Designing a minibinder against a PqqD family protein

The binder covered a mixed surface on its target, a PqqD family protein from Acidobacteriota: a tryptophan-bearing loop and the helix after it, an exposed strand edge, and a helical face with both greasy and charged side chains. All structures and outcomes here were computed, so the effects on binding are forecasts that may be reasonable but were never measured.

Target sequence: MNSFPDEAFLAVVPFQALSSEPGEDGTVVLIRPKILSKRWTWLLRMMKKPNYRVKLDARGTAVWQACDGVRTVAEVAQVVAEAFPGEPDAIHRTALFIRELARGQFINLFHRPDPLS

Starting binder, 94 residues: MKEEEKFKKKLKKIEKRLAKAVKENLEDLLDLLEELRDIIREYYNNKGLLDDDDDSSGYFEVEEDFDKKDIRLDIIIEKFLEKAIDKVIKERNQ

Here is the predicted structure of the unmutated complex.
């Protein structure tokens, strides 16, 4: 049965694509410009509020900090599961959040090169 | 009038026309972007295409001016902007 996350997604490598600032109690705030297209970023100068500021909670912060361009989704989920033991469906929930970060262009997703190719 | 004064006078007239053209076209562009945002928001909301997955939230906290739907709308709008500039470039090169 195919269900999310599948093995293909678990093998993807997430990497932070945007900057962040320290938040309260060790959390982070993600700073997302409202326009990311290079040909159109000049429009940001016309805006009173050119960035979204996205506050993460403790679990979201742990996921974000683990998205280092080296760990796979599975490895990120393991790091978060160890940091927050007793959370149900930790792999599934972490994968859903990583997908949301990718959909919002907060992270880039890469494929780890096959060392035997 | 000296030749230099005539030149400067011509430049001043053109500079004024350039400023007016830039202002008018930029204001039109910004108005169109707001209209596009409204059209996309209405259509995608009615189809439920901007909704988050069930039980996927909980890692974001409340933000004053943040709605996850707004980020998704901006991504869609950027795709329209890229299509528009690509179309202009293709037409100019034909």
């Amino acid at each position: 049965m195919n269900s999310f996350p599948d093995e293909a997604f678990l093998a993807v490598v997430p990497f932070q694509a945007l900057s962040s600032e320290p938040g309260e109690d060790g959390t982070v705030v993600l700073i997302r410009p409202k326009i990311l297209s290079k040909r159109w970023t000049w429009l940001l100068r016309m805006m009173k509020k050119p960035n979204y500021r996205v506050k993460l909670d403790a679990r979201g912060t742990a996921v974000w900090q683990a998205c280092d361009g080296v760990r796979t989704v599975a490895e990120v989920a393991q790091v978060v599961a160890e940091a927050f033991p007793g959370e149900p469906d930790a792999i599934h929930r972490t994968a859903l959040f990583i997908r949301e970060l990718a959909r919002g262009q907060f992270i880039n997703l890469f494929h780890r090169p096959d060392p035997l190719s | 009038m000296k030749e230099e004064e005539k030149f400067k006078k011509k430049l001043k007239k053109i500079e004024k026309r350039l400023a007016k053209a830039v202002k008018e076209n930029l204001e039109d562009l910004l108005d169109l972007l707001e209209e596009l945002r409204d059209i996309i928001r209405e259509y995608y909301n009615n189809k439920g295409l901007l909704d988050d997955d069930d039980d996927s939230s909980g890692y974001f906290e409340v933000e004053e001016d943040f709605d996850k739907k707004d980020i998704r709308l901006d991504i869609i709008i950027e795709k329209f902007l890229e299509k528009a500039i690509d179309k202009v470039i293709k037409e100019r090169n034909q």

At the start, the binder's first strand paired with the target's strand at K55, while its third helix ran from target Y52 to R39 and W40. Each design made replacements in the binder and was compared with the best so far, the working design.

The first design, L81I, was predicted to impair binding. The leucine, in the third helix, had rested on target W40, and with isoleucine no reliable complex emerged. Isoleucine branches closer to the backbone, which may suit both the helix and the tryptophan less well.

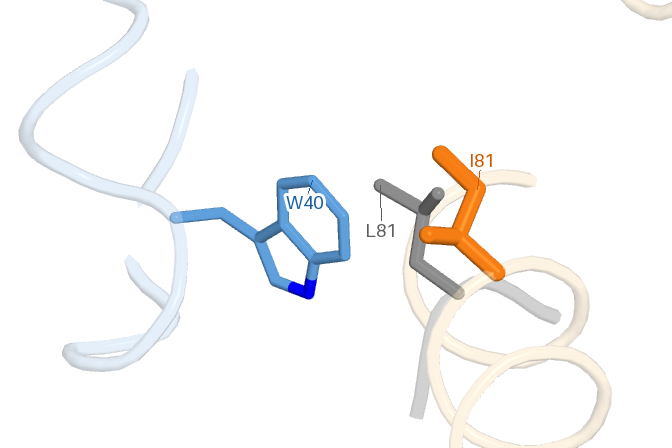
L81I beside target W40, with the old side chain in gray, the new one in orange and the target in blue. The close-ups each come from a single predicted structure, whose polar contacts are dashed; the text goes by what most predictions agree on, which may be fewer bonds.

L29I, in the second helix, left predicted binding about the same. The leucine had only grazed target W40 and W42, so there was probably little to lose when isoleucine made no lasting contact.

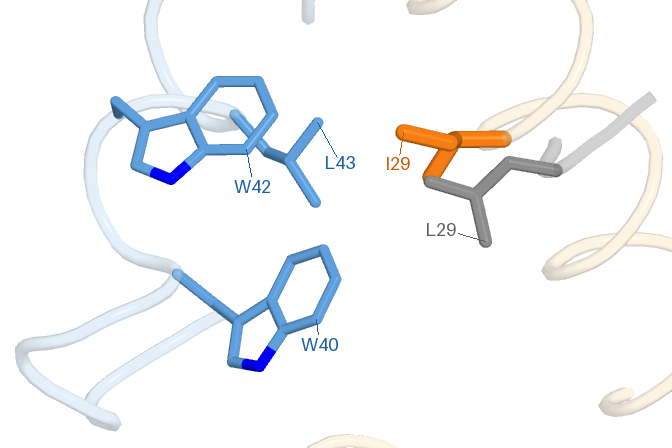
L29I near target W40, W42 and L43.

Together, L30S, Y59D, E82S and D86N were predicted to impair binding severely, and the binder could not be placed with confidence. Its Y59 had lain against target R59, G60, V63 and F97, while its E82 and D86 had formed salt bridges with target R39. Losing the ring or the two acids could each have hurt, whereas binder L30 had scarcely reached target L43.

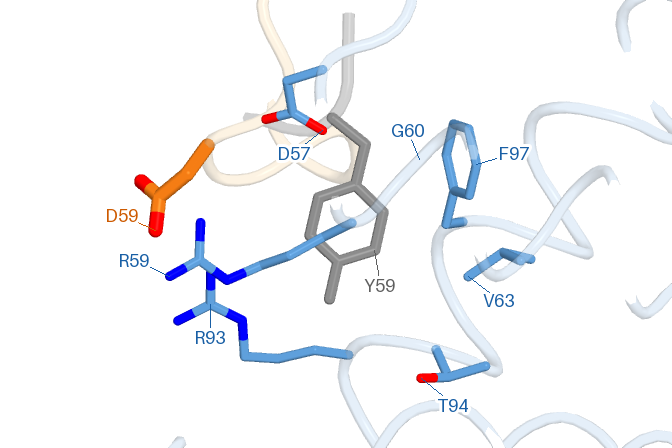
Y59D laid onto the earlier pose, near target D57, R59, G60, V63 and F97.

E78A made no appreciable difference to predicted binding. This third-helix glutamate had packed against target I35 and hydrogen-bonded to the backbone of L36 and S37. Alanine merely brushed S37, though new contacts from a binder loop to target R93 and L96 may have compensated.

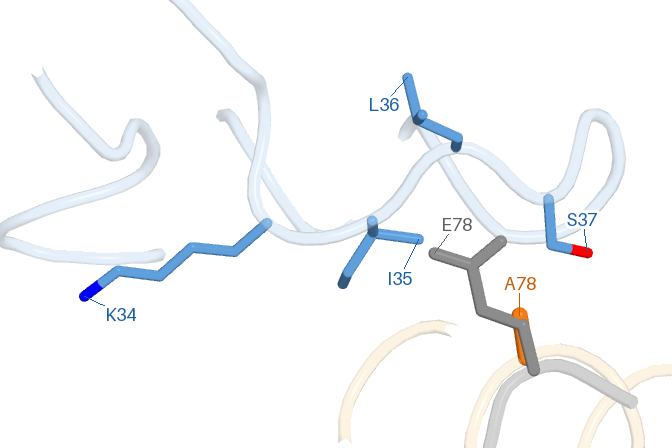
E78A beside target K34, I35, L36 and S37.

E82M was predicted to impair binding sharply, leaving no dependable pose. The glutamate had hydrogen-bonded to target S37 and paired with R39. Methionine has similar length but no charge, suggesting that the acidic group was what mattered.

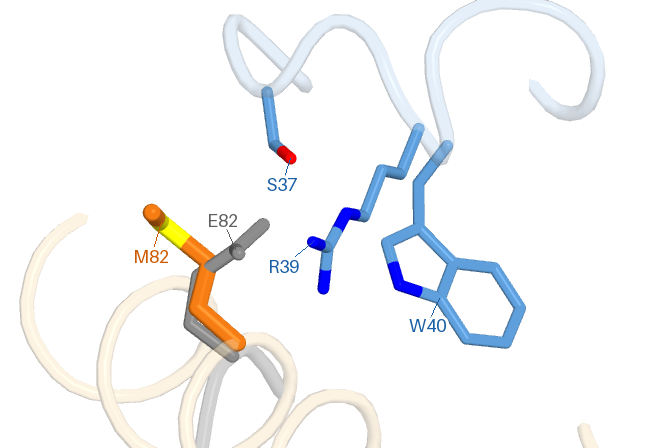
E82M near target S37, R39 and W40.

Predicted binding held steady with D70N, early in the third helix. Aspartate and asparagine both leaned on target Y52, so this contact apparently did not need a charge.

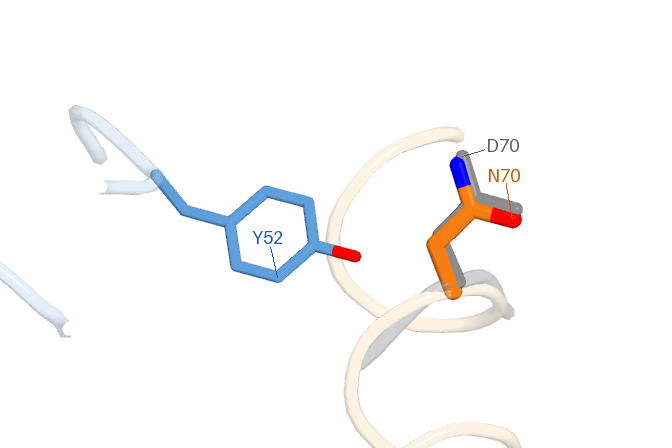
D70N against target Y52.

A large predicted loss of binding followed L29R, D55E, E78R and L81V, with no trustworthy complex. Binder R78 put a positive charge where an acid had accepted backbone hydrogen bonds, and V81 offered target W40 a smaller side chain, branched like the earlier isoleucine. Either could be responsible, as could the other two replacements, although those residues had made little contact.

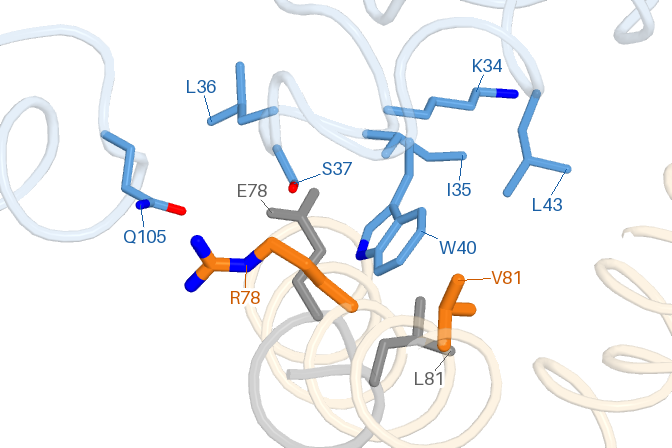
E78R and L81V near target I35, L36, S37 and W40.

E78D was predicted to improve binding and became the working design. The shorter acid kept the hydrogen bond to the backbone of target L36 and packed against L36 and S37. Binder E82 also settled against target S37, and binder I85 against W40. Aspartate may have let the helix sit more snugly while keeping a bond that alanine could not make.

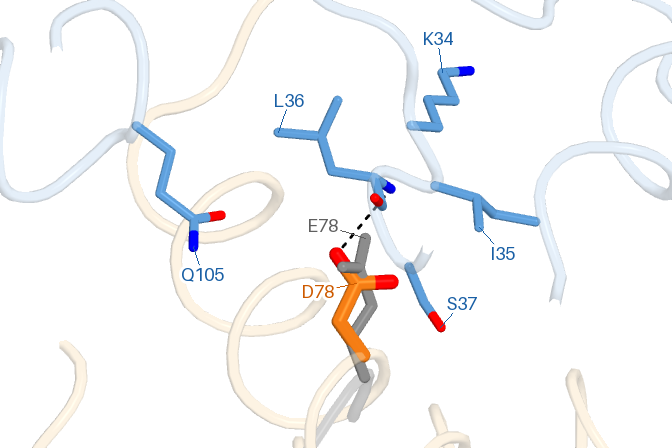
E78D beside target I35, L36 and S37.

The combination of S57T, E63K, F66L and I71T was predicted to impair binding greatly, and its placement was uncertain. Binder I71 had nestled among target R32, Y52 and F106, a site probably ill suited to a smaller, polar threonine. However, binder S57 had touched target R93, L96, F97 and E100, E63 had lain along the target's strand, and F66 had met Y52 and V54, so the cause was unresolved.

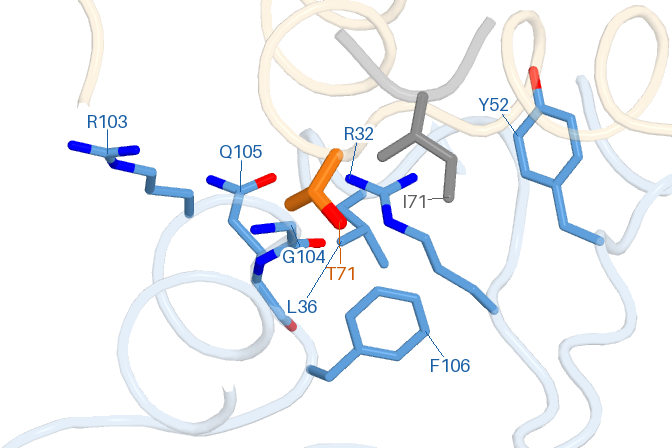
I71T laid onto the earlier pose, among target R32, Y52, G104 and F106.

With L26P, E63P, I75V and D78E, the prediction was impaired binding. Binder P26 gave up leucine's packing on target M46, and V75 shifted from target G104 to Q105. Binder P63 lost most of its contact with the target's strand, perhaps because proline has no backbone NH to offer. Restoring glutamate at 78 also undid the earlier gain, though no single replacement could be blamed.

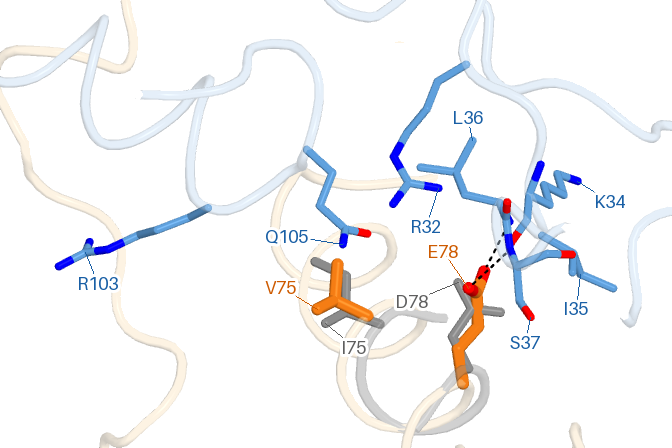
D78E and I75V near target I35, L36, S37 and Q105.

Y59W, K69E, L81I and D86Y were predicted to impair binding heavily, yielding no credible arrangement of the pair. This design repeated L81I, already unfavorable alone, removed an acid facing target R39, and put a larger ring beside target R59 and G60. Binder K69 had made no stable contact.

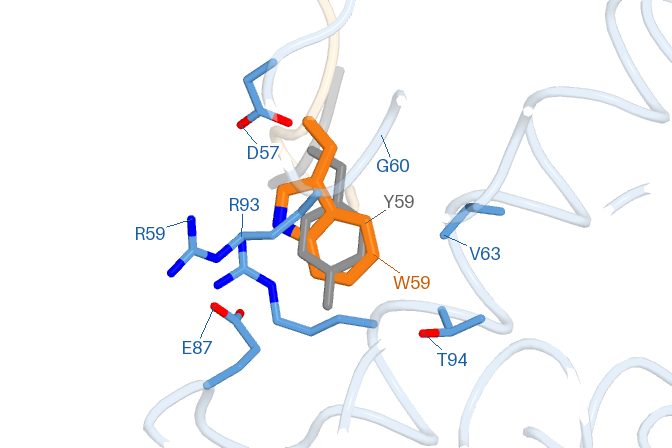
Y59W near target D57, R59, G60, V63 and R93.

Binding was also predicted to suffer greatly from L29A, L49P, K68P and D78E, and the pose was unreliable. Binder L29 now packed on target W40 and W42 in the working design, a reach alanine lacks. Binder L49 and K68 had little contact, but prolines might have distorted their loop and helix, and the favored aspartate at 78 was gone.

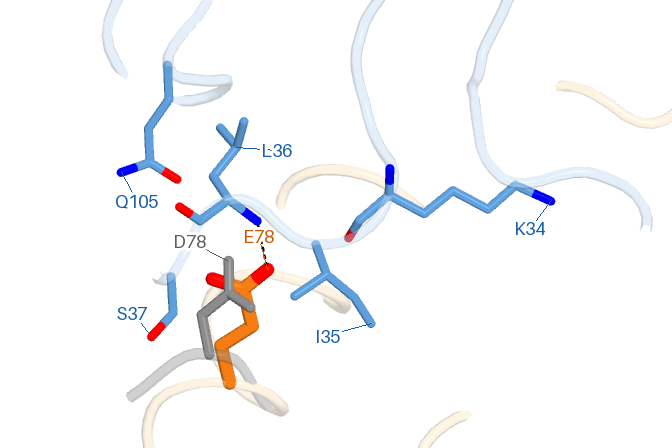
D78E beside target K34, I35, L36 and S37.

L26P, Y59Q, I75V and I85Y were predicted to improve binding greatly, and all four joined D78 in the new working design. Binder Q59 gave up tyrosine's broad packing and formed backbone hydrogen bonds with target D57. Binder V75 touched both target G104 and Q105, and Y85 kept the contacts with R39 and W40, both good partners for an aromatic ring. Binder P26 only skimmed target M46, while L30 gained contact with M46 and M47. Since L26P and I75V had also appeared in a poorer design, Q59 and Y85 are tempting explanations, but neither was tested alone.

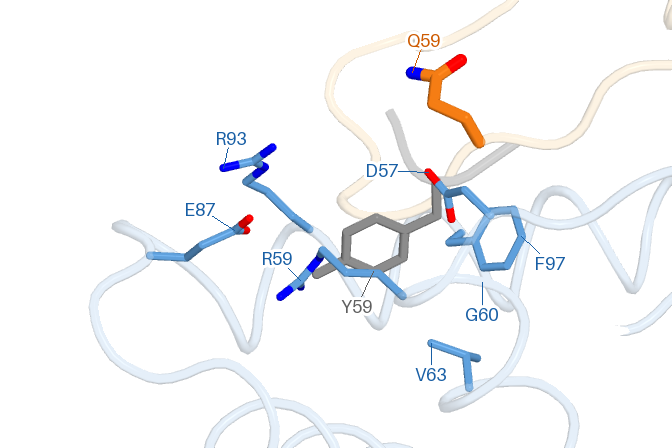
Y59Q near target D57, R59, G60 and F97.

V75E was predicted to impair binding badly. Valine had sat against target G104 and Q105, whereas glutamate only brushed R32, R103 and Q105, and the backbone bond between binder Q59 and target D57 disappeared. Despite the nearby arginines, this spot seemed to prefer a compact nonpolar group.

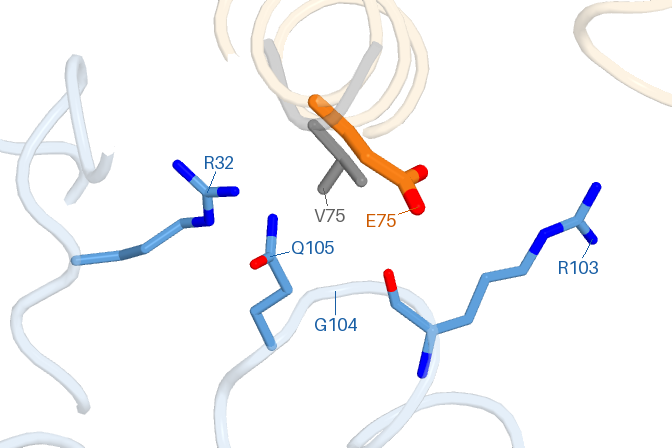
V75E among target R32, R103, G104 and Q105.

V22I, in the first helix, was predicted to leave binding essentially unchanged, and was not kept. Isoleucine reached target W40, which valine had not, but other contacts shifted and the salt bridge from binder R72 to target E100 was lost. The gains and losses may have cancelled.

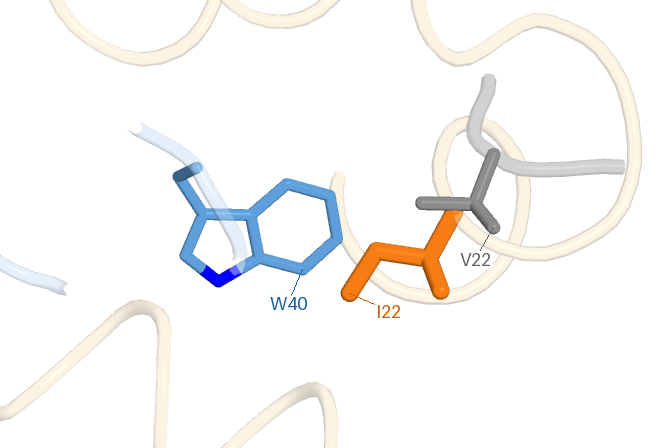
V22I near target W40, with the old binder laid onto the new pose.

Combining F60V, V62Y, F66Q and D74L was predicted to impair binding markedly, with no convincing complex. Binder F60 had packed against target V54, L56, F97 and L101, a hydrophobic patch that valine would probably underfill. The other three residues had all touched target Y52, and leucine could not reproduce the hydrogen bond from D74. Their separate effects remained unknown.

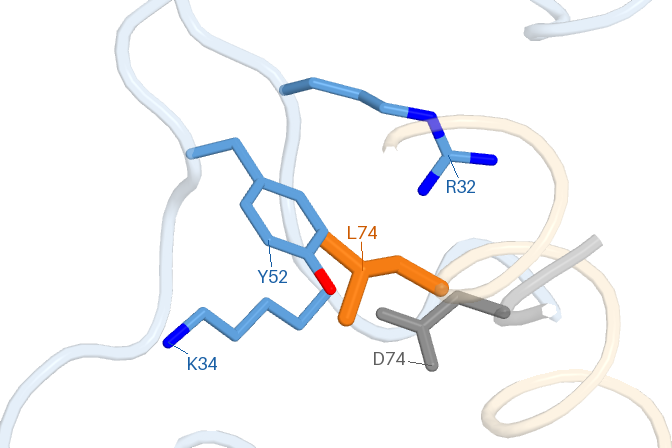
D74L laid onto the earlier pose, near target R32, K34 and Y52.

The best design overall carried L26P, Y59Q, I75V, E78D and I85Y. It had a confidently modelled interface and was predicted to bind far better than the starting binder.

Final sequence: MKEEEKFKKKLKKIEKRLAKAVKENPEDLLDLLEELRDIIREYYNNKGLLDDDDDSSGQFEVEEDFDKKDIRLDVIIDKFLEKAYDKVIKERNQ

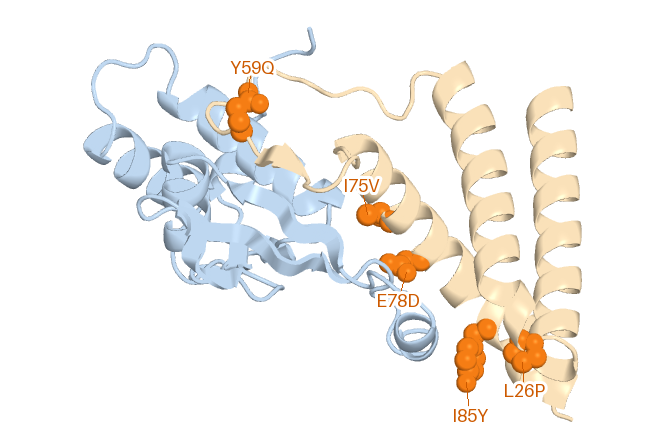
The final complex, with the target in pale blue, the binder in pale orange and side chains that differ from the start as orange spheres.

For this target, the predictions favor a binder helix with a short acid at 78 facing the target's L36 backbone, leucine at 81 against W40, glutamate at 82 for S37 and R39, and a compact nonpolar residue at 75 against G104 and Q105. Single replacements support those choices. Less directly, they favor hydrophobic F60 and I71 in the binder, D74 bonded to target Y52, D86 paired with target R39, backbone pairing along target R53 to D57, and Q59 and Y85 as part of the best combination. Binder positions 22, 29 and 70 tolerated conservative changes. The predictions argue against a charge at 75, isoleucine at 81 and loss of the acid at 82, and they suggest caution with any replacement that shrinks the hydrophobic anchors.